# Mutating a minibinder against a carboxylic ester hydrolase

The target was a carboxylic ester hydrolase from Pseudomonadota: MTQRDGAWYDRMYNNRALVPEHAAHFTYWRETSAQVRATQRCFQDVAYGRGLNETLDIFPSDTANEKAPVVVFIHGGFWRALDKSDHSFIAPTFTVQGAHVVVPNYALCPTVTVSDIALQMVKCVAWVWRNIHRFGGDPSRITLMGHSAGGQLVAQLLACDWHAYAADLPPHLVTKALSISGLYELESVRATPYLKDSLRLTEQEAVRNSPAWMPAPQQATLYSVVGDIESEEFLRHNLLIQQSWGKDRVPVAEALDGLQHFSIVEALTQPGHRLHTLALELLNK

The starting design was a 90-residue minibinder: MDLFLVFIKASQKTDDIDLLKELAKEAIKDLLGDDNGPGEEDAKEAGKEFLKNVDSTDYTVPELVEAVKKFARKFRQVELFNKDDDPDRR

Modelled complex:
Amino acid sequence: MTQRDGAWYDRMYNNRALVPEHAAHFTYWRETSAQVRATQRCFQDVAYGRGLNETLDIFPSDTANEKAPVVVFIHGGFWRALDKSDHSFIAPTFTVQGAHVVVPNYALCPTVTVSDIALQMVKCVAWVWRNIHRFGGDPSRITLMGHSAGGQLVAQLLACDWHAYAADLPPHLVTKALSISGLYELESVRATPYLKDSLRLTEQEAVRNSPAWMPAPQQATLYSVVGDIESEEFLRHNLLIQQSWGKDRVPVAEALDGLQHFSIVEALTQPGHRLHTLALELLNK
Amino acid sequence: MDLFLVFIKASQKTDDIDLLKELAKEAIKDLLGDDNGPGEEDAKEAGKEFLKNVDSTDYTVPELVEAVKKFARKFRQVELFNKDDDPDRR
């Protein structure tokens, strides 16, 4: 096996450098998201905890008045960038299908650690389970979806011991997740120089936040997808989680034709696209 | 040196179940010596039970790896959860 150096990791993980048009994707997400918030019913900045960034937005179903299935979409940005307000454009895709969509924020590195963010997402999902009924959602039908760092977070949430977190929570609080361009072992991320000062991962923090090194969650389904023109490392992660958790738990590990790290998020909103079909399949299980 | 990571990396490179059992015991002993929280009594008991039985248990390599992952998660998630000061958590 060839020894990999820091420059190689920077080339594999610096998606903004790999995709020169990334800024156009961010502009599209931001502007389309602002349009969604201006034209669609939503509850913005609902607190799920006491921290400044512990808020979420709820976009209610277009059609269901109660017991709506719930999508929680967790954004990426290497735990150090982006905001829930950049991702409201995801919501109409699922609200037209009768689902509520929840888009949380979390605090960002280096102000917090990746473990702190994982804890915030545990708090967030527990809050959704305890409270979404007040907004007409069905807490027994929560589907997690996430992109990039958010894909790592949804995989980690599938492996969470919910009853150990709080006695009122069911052990199978969440059983369905879609991870888009996810990251499943963080030792490679720790080895990436351009991320070092912001993420400040120790070896122990990398291990703790590596879903591939957690037990395969019982009674859960993860769909893992990646764009087929993403870097070797993102392609490797997509196969790694299926190898580590098994095909029974990860029945889908697909590289999607012609998509790069950012365009893949937009494919989620495109009716008829494979990714959109997979997302609806999970929602309806 | 994280002994759980040593175990995981070794399990990717060898099928020597006796070596892997020894590395698993070292990883679990290291985690047991690191307990401080009120929720760790069940994890301590599970770890001690694993240590008593591992040599006599007929594991495949994947089964041993899953057993060690389950134990490590229990300790690491309890440690993480103890950071949470939300009064509704208890």

The site combined target helices bearing L119, A159, Y165, V207, R208 and W213 with loops around D161 and P215. The binder's first helix set F4, L5 and I8 against target W213. Its fourth helix ran across the site, from E66 beside target A216 to F81 beside target Y165.

All structures and binding effects described here were computed, and none was measured in a laboratory. Each round mutated the best design so far, called the incumbent, and was judged against it.

## Round 1: D85->E

The mutation D85->E ranked worse than the starting design. Neither acid made a lasting target contact from this binder loop, and although binder E66 gained packing against target P215, the contacts did not explain the decline. D85 was retained.

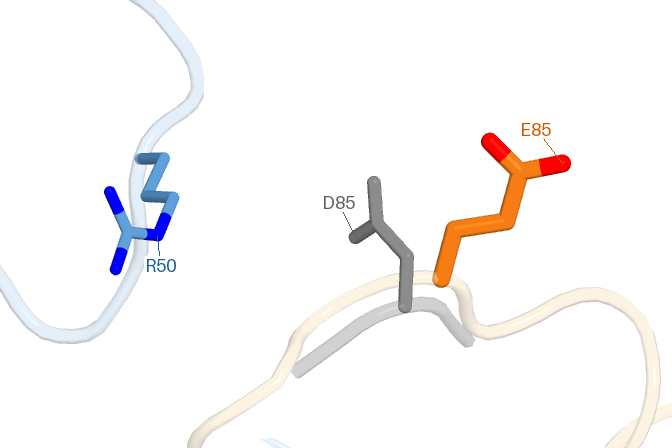
D85->E is shown near target R50, with the old side chain in gray, the new one in orange and the target in blue. These views use one predicted model apiece and draw its polar contacts as dashes; the text goes by what most predictions agree on, which may be fewer bonds.

## Round 2: D88->E and R89->N

Together, D88->E and R89->N were predicted to be neutral. In the binder's tail, R89 had packed against target Y165 and hydrogen-bonded to its backbone. N89 gave up these contacts but took over from D88 in making a backbone hydrogen bond to target R130. The tail seemed able to rearrange at little cost, and the incumbent stood.

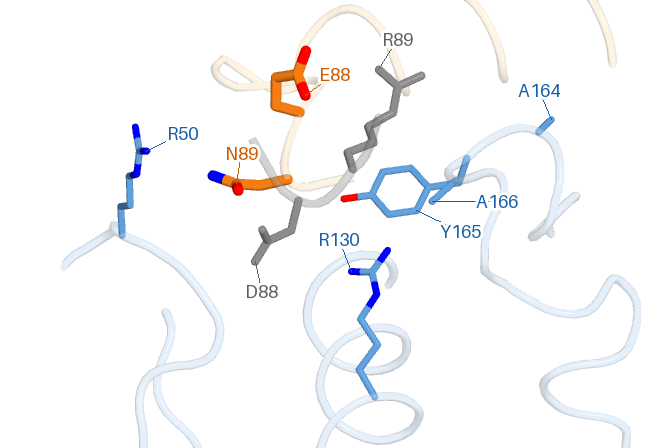
D88->E and R89->N are shown with target R50, R130 and Y165.

## Round 3: K69->E

Predicted affinity fell sharply with K69->E. From the fourth helix, the lysine had lain against target W213, M214 and P215 and hydrogen-bonded to the backbone of A212. The variant could not be placed reliably on the target. Glutamate is shorter and cannot donate a hydrogen bond to a backbone carbonyl, which probably made it a poor substitute. K69 stayed.

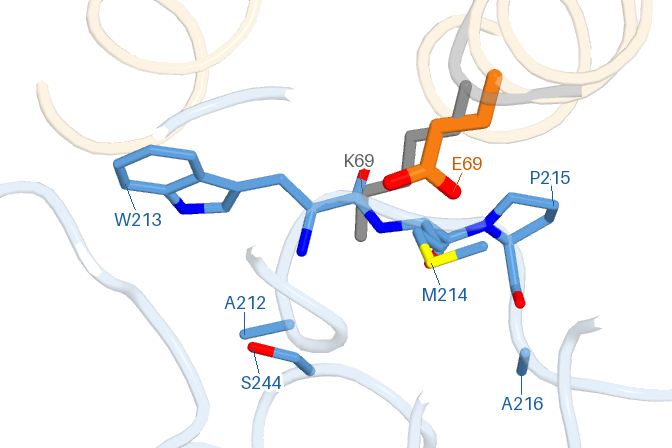
K69->E is overlaid on the earlier pose, among target A212, W213, M214 and P215.

## Round 4: M1->K

M1->K ranked better and entered the incumbent. At the binder's N-terminus, both methionine and lysine only grazed target E203. Elsewhere, binder E66 gained packing against target P215, and binder F81 against target V122. A positive charge near the target's glutamate may have helped, although no salt bridge appeared.

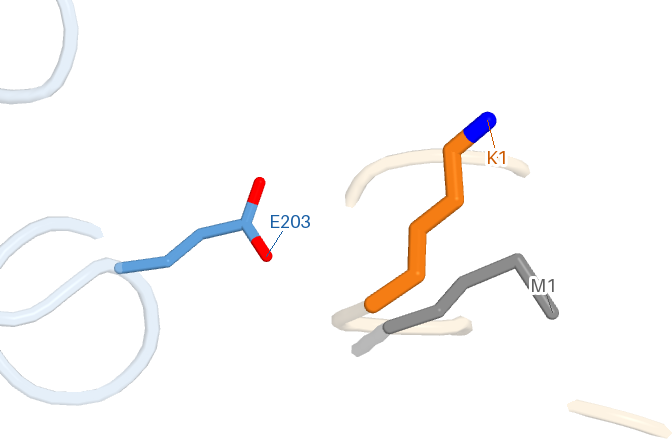
M1->K is shown beside target E203.

## Round 5: Q77->D

Q77->D was computed to be strongly unfavorable. This fourth-helix glutamine had hydrogen-bonded to the target backbone at A159 and D161 while resting against C160. With aspartate, the binding geometry became uncertain. A likely reason was that the shorter side chain lost the amide donor and brought negative charge toward target D161. The incumbent kept Q77.

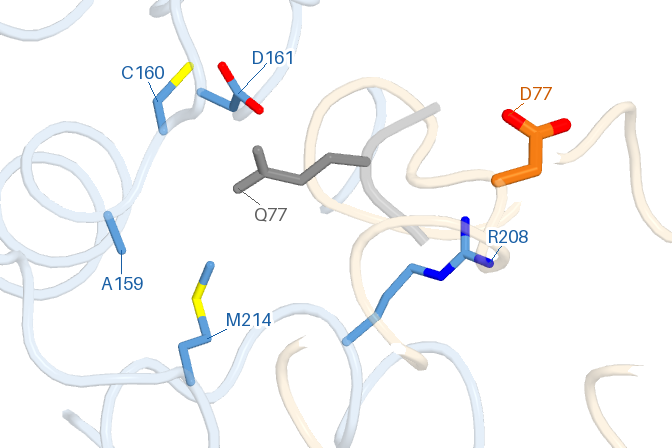
Q77->D is superimposed on the earlier pose, with target A159, C160 and D161.

## Round 6: R73->W and R76->F

With R73->W and R76->F, both in the fourth helix, predicted affinity rose greatly. W73 preserved the arginine's packing against target M214 and P215 and its hydrogen bond to the A159 backbone, and added packing against target Q156 and A159. F76, like the arginine before it, lay against target R208. Binder L5 lost contact with target W213, and binder Q77 its bond to target A159, while binder R89 gained a bond to the backbone of target A164.

Tryptophan offers a broad nonpolar face while still donating a hydrogen bond, and phenylalanine may have relieved repulsion between arginines. Either could account for the gain, since neither was tested alone. Both were carried forward.

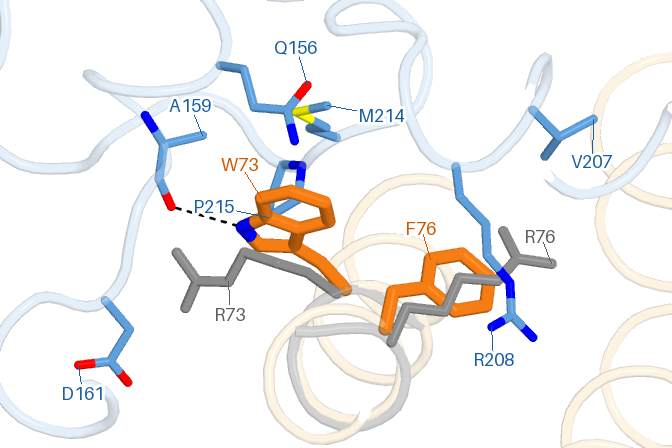
R73->W and R76->F are shown with target Q156, A159, R208, M214 and P215.

## Round 7: F76->Y

F76->Y left the ranking essentially unchanged. Either ring packed against target R208, suggesting that the hydroxyl added little. A salt bridge between binder D86 and target R50 disappeared without evident cost. The incumbent retained F76.

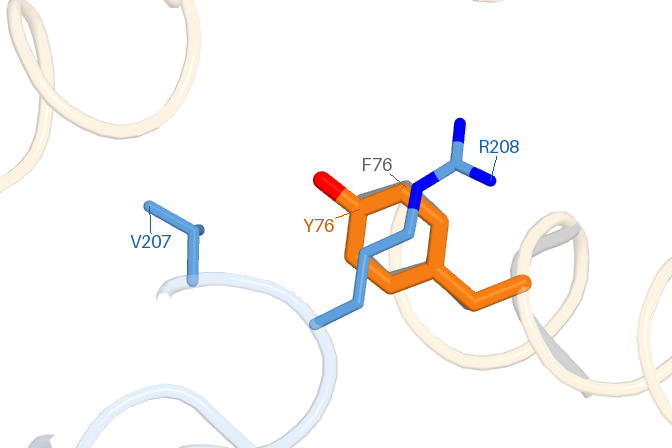
F76->Y is shown beside target V207 and R208.

## Round 8: K9->L and K83->R

The pair K9->L and K83->R was predicted to be neutral. Position 9, in the binder's first helix, had no persistent target contact in either form. In the fourth helix, K83 had only brushed the target, whereas R83 hydrogen-bonded to target T113, packed against S115 and formed a salt bridge with D116. Binder L5 meanwhile lost contact with target E203. The new polar contacts may have merely repaid the cost of displacing water. Neither mutation was kept.

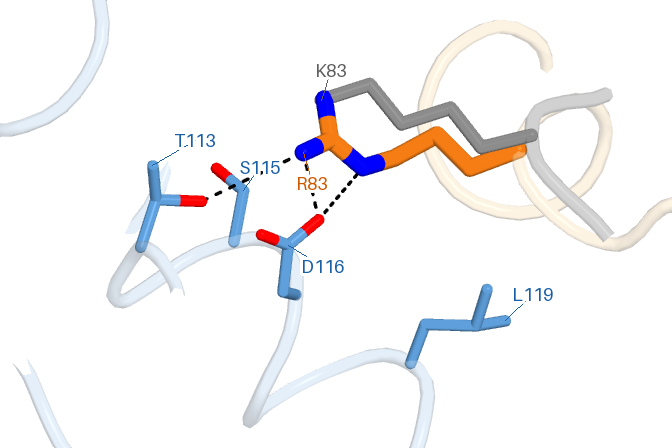
K83->R is shown with target T113, S115, D116 and L119.

## Round 9: W73->T and D86->Y

Combining W73->T with D86->Y ranked far lower, and no dependable model of the complex emerged. Threonine was probably too small to span the target surface from Q156 to P215 as tryptophan had. Tyrosine in the binder's tail also removed the charge that paired with target R50. Because that bridge had been dispensable in round 7, position 73 was the likelier cause, though it was not isolated. The incumbent remained.

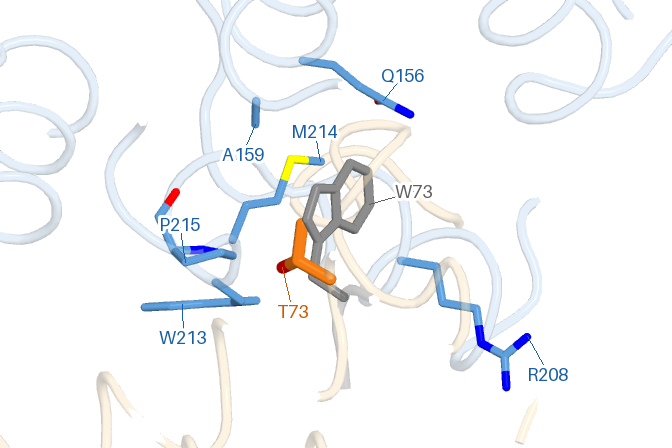
W73->T is overlaid on the earlier pose, with target Q156, A159, M214 and P215.

## Round 10: F76->Q and Q77->R

F76->Q with Q77->R was predicted to be highly deleterious. Q76 still lay against target R208. R77 traded glutamine's contacts with target C160 and the D161 backbone for packing against target D161 and A164 and a salt bridge with D161. Nearby, binder W73 lost its packing against target Q156 and its hydrogen bond to target A159.

The longer arginine may have disturbed the tryptophan, or the missing ring at position 76 may have mattered. New contacts elsewhere, including binder L5 against target W213, did not compensate, and both mutations were dropped.

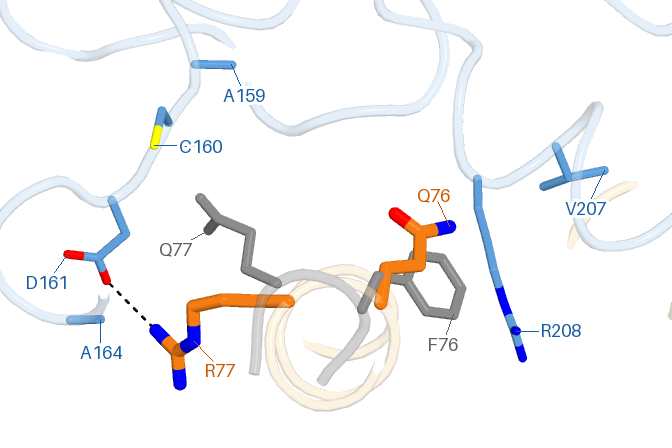
F76->Q and Q77->R are shown with target C160, D161, A164 and R208.

## Round 11: F4->S and K83->V

Predicted affinity fell with F4->S and K83->V. In the first helix, F4 had covered target V207 and W213, whereas the small, polar serine made no sustained contact. V83 packed against target L119, which lysine had scarcely reached. Loss of the aromatic packing was a plausible cause, but the valine could have contributed. Neither mutation was adopted.

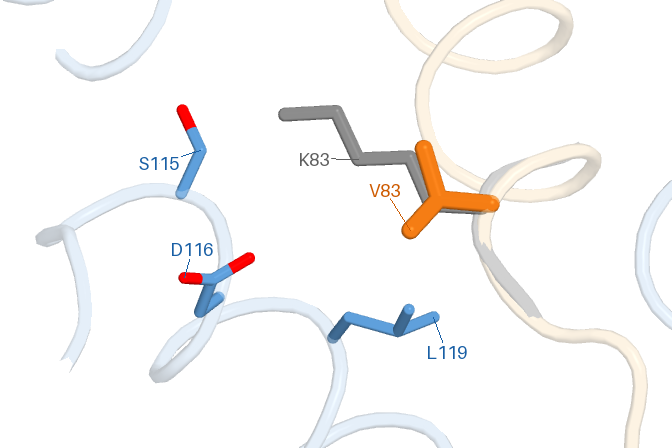
K83->V is shown with target S115, D116 and L119.

## Round 12: R89->F

R89->F ranked about level with the incumbent. The arginine had hydrogen-bonded to the target backbone at A164 and Y165. Phenylalanine instead settled against target Y48, G49, R50 and W127, with a backbone hydrogen bond to target R130. As in round 2, the tail changed partners without a clear predicted benefit, and R89 stayed.

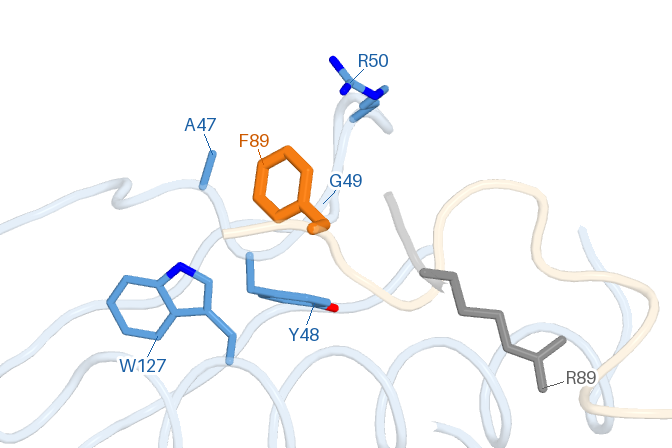
R89->F is shown with target Y48, G49, R50 and W127, with the old binder overlaid on the new pose.

## Round 13: D34->Q and N36->F

D34->Q and N36->F were together computed to be favorable. Neither of the original binder loop residues had engaged the target consistently. Now Q34 hydrogen-bonded to target R208, and F36 lightly touched the same arginine. Binder L80 shifted from target S115 to A118, binder K83 packed against target S115, and binder D86 lost its bridge to target R50. Recruiting the loop to the interface may explain the gain, though the credit could not be divided. This variant became the incumbent.

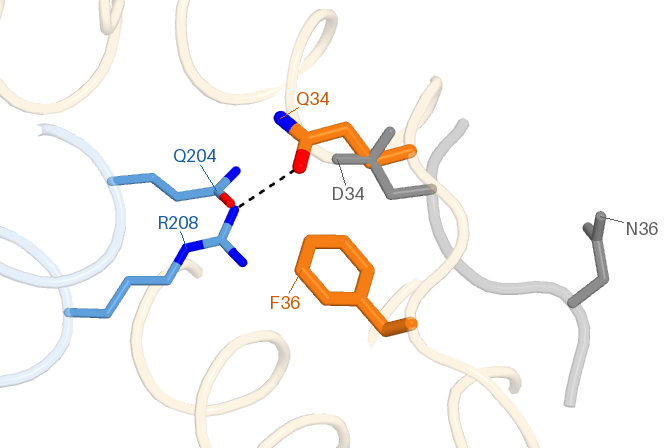
D34->Q and N36->F are shown with target Q204 and R208.

## Round 14: F36->V and D84->T

Predicted affinity held roughly steady with F36->V and D84->T. V36 lost the ring's marginal contact with target R208, while T84, just beyond the fourth helix, reproduced aspartate's packing against target L119 and Y165 and its hydrogen bond to Y165. Among other shifts, binder D85 formed a salt bridge with target K123 but also approached the like-charged target E54. Unless opposing effects cancelled, neither the ring nor the charge that was removed mattered much. The incumbent was unchanged.

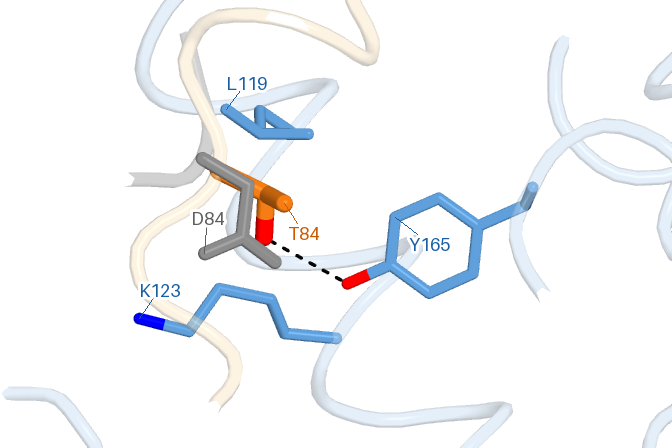
D84->T is shown with target L119, K123 and Y165.

## The final design: M1->K, D34->Q, N36->F, R73->W and R76->F

The best design came from round 13. It ranked far better than the start, and its interface was predicted with confidence.

Its sequence was: KDLFLVFIKASQKTDDIDLLKELAKEAIKDLLGQDFGPGEEDAKEAGKEFLKNVDSTDYTVPELVEAVKKFAWKFFQVELFNKDDDPDRR

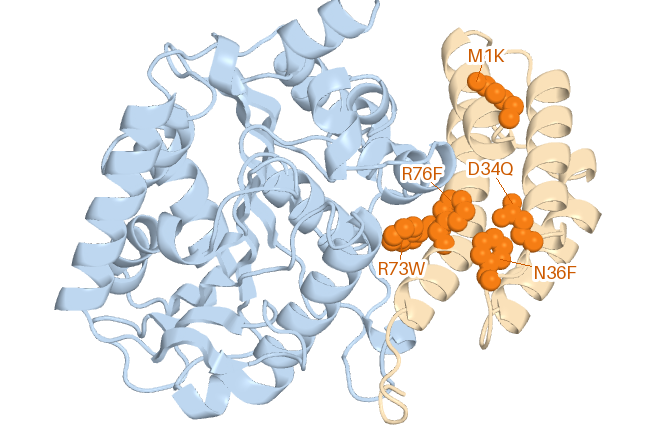
The final complex is shown with the target in pale blue, the binder in pale orange and the side chains that differ from the start as orange spheres.

The predictions favored an interface carried by the binder's fourth helix, with side chains that both packed against the target and hydrogen-bonded to its backbone: lysine at 69, tryptophan at 73 and glutamine at 77. Target R208 was best served by an aromatic ring at binder position 76, either phenylalanine or tyrosine, and by a loop presenting a neutral hydrogen-bonding residue such as Q34. The preferred designs also had lysine at position 1 and kept the hydrophobic F4 against target V207 and W213.

The predictions argued most directly against acids at binder positions 69 and 77. Paired mutations also cautioned against small polar residues at 4 and 73, and against combining Q76 with R77. Glutamate at 85 was disfavored for unclear reasons, and new contacts from positions 83 and 89 brought no evident predicted gain.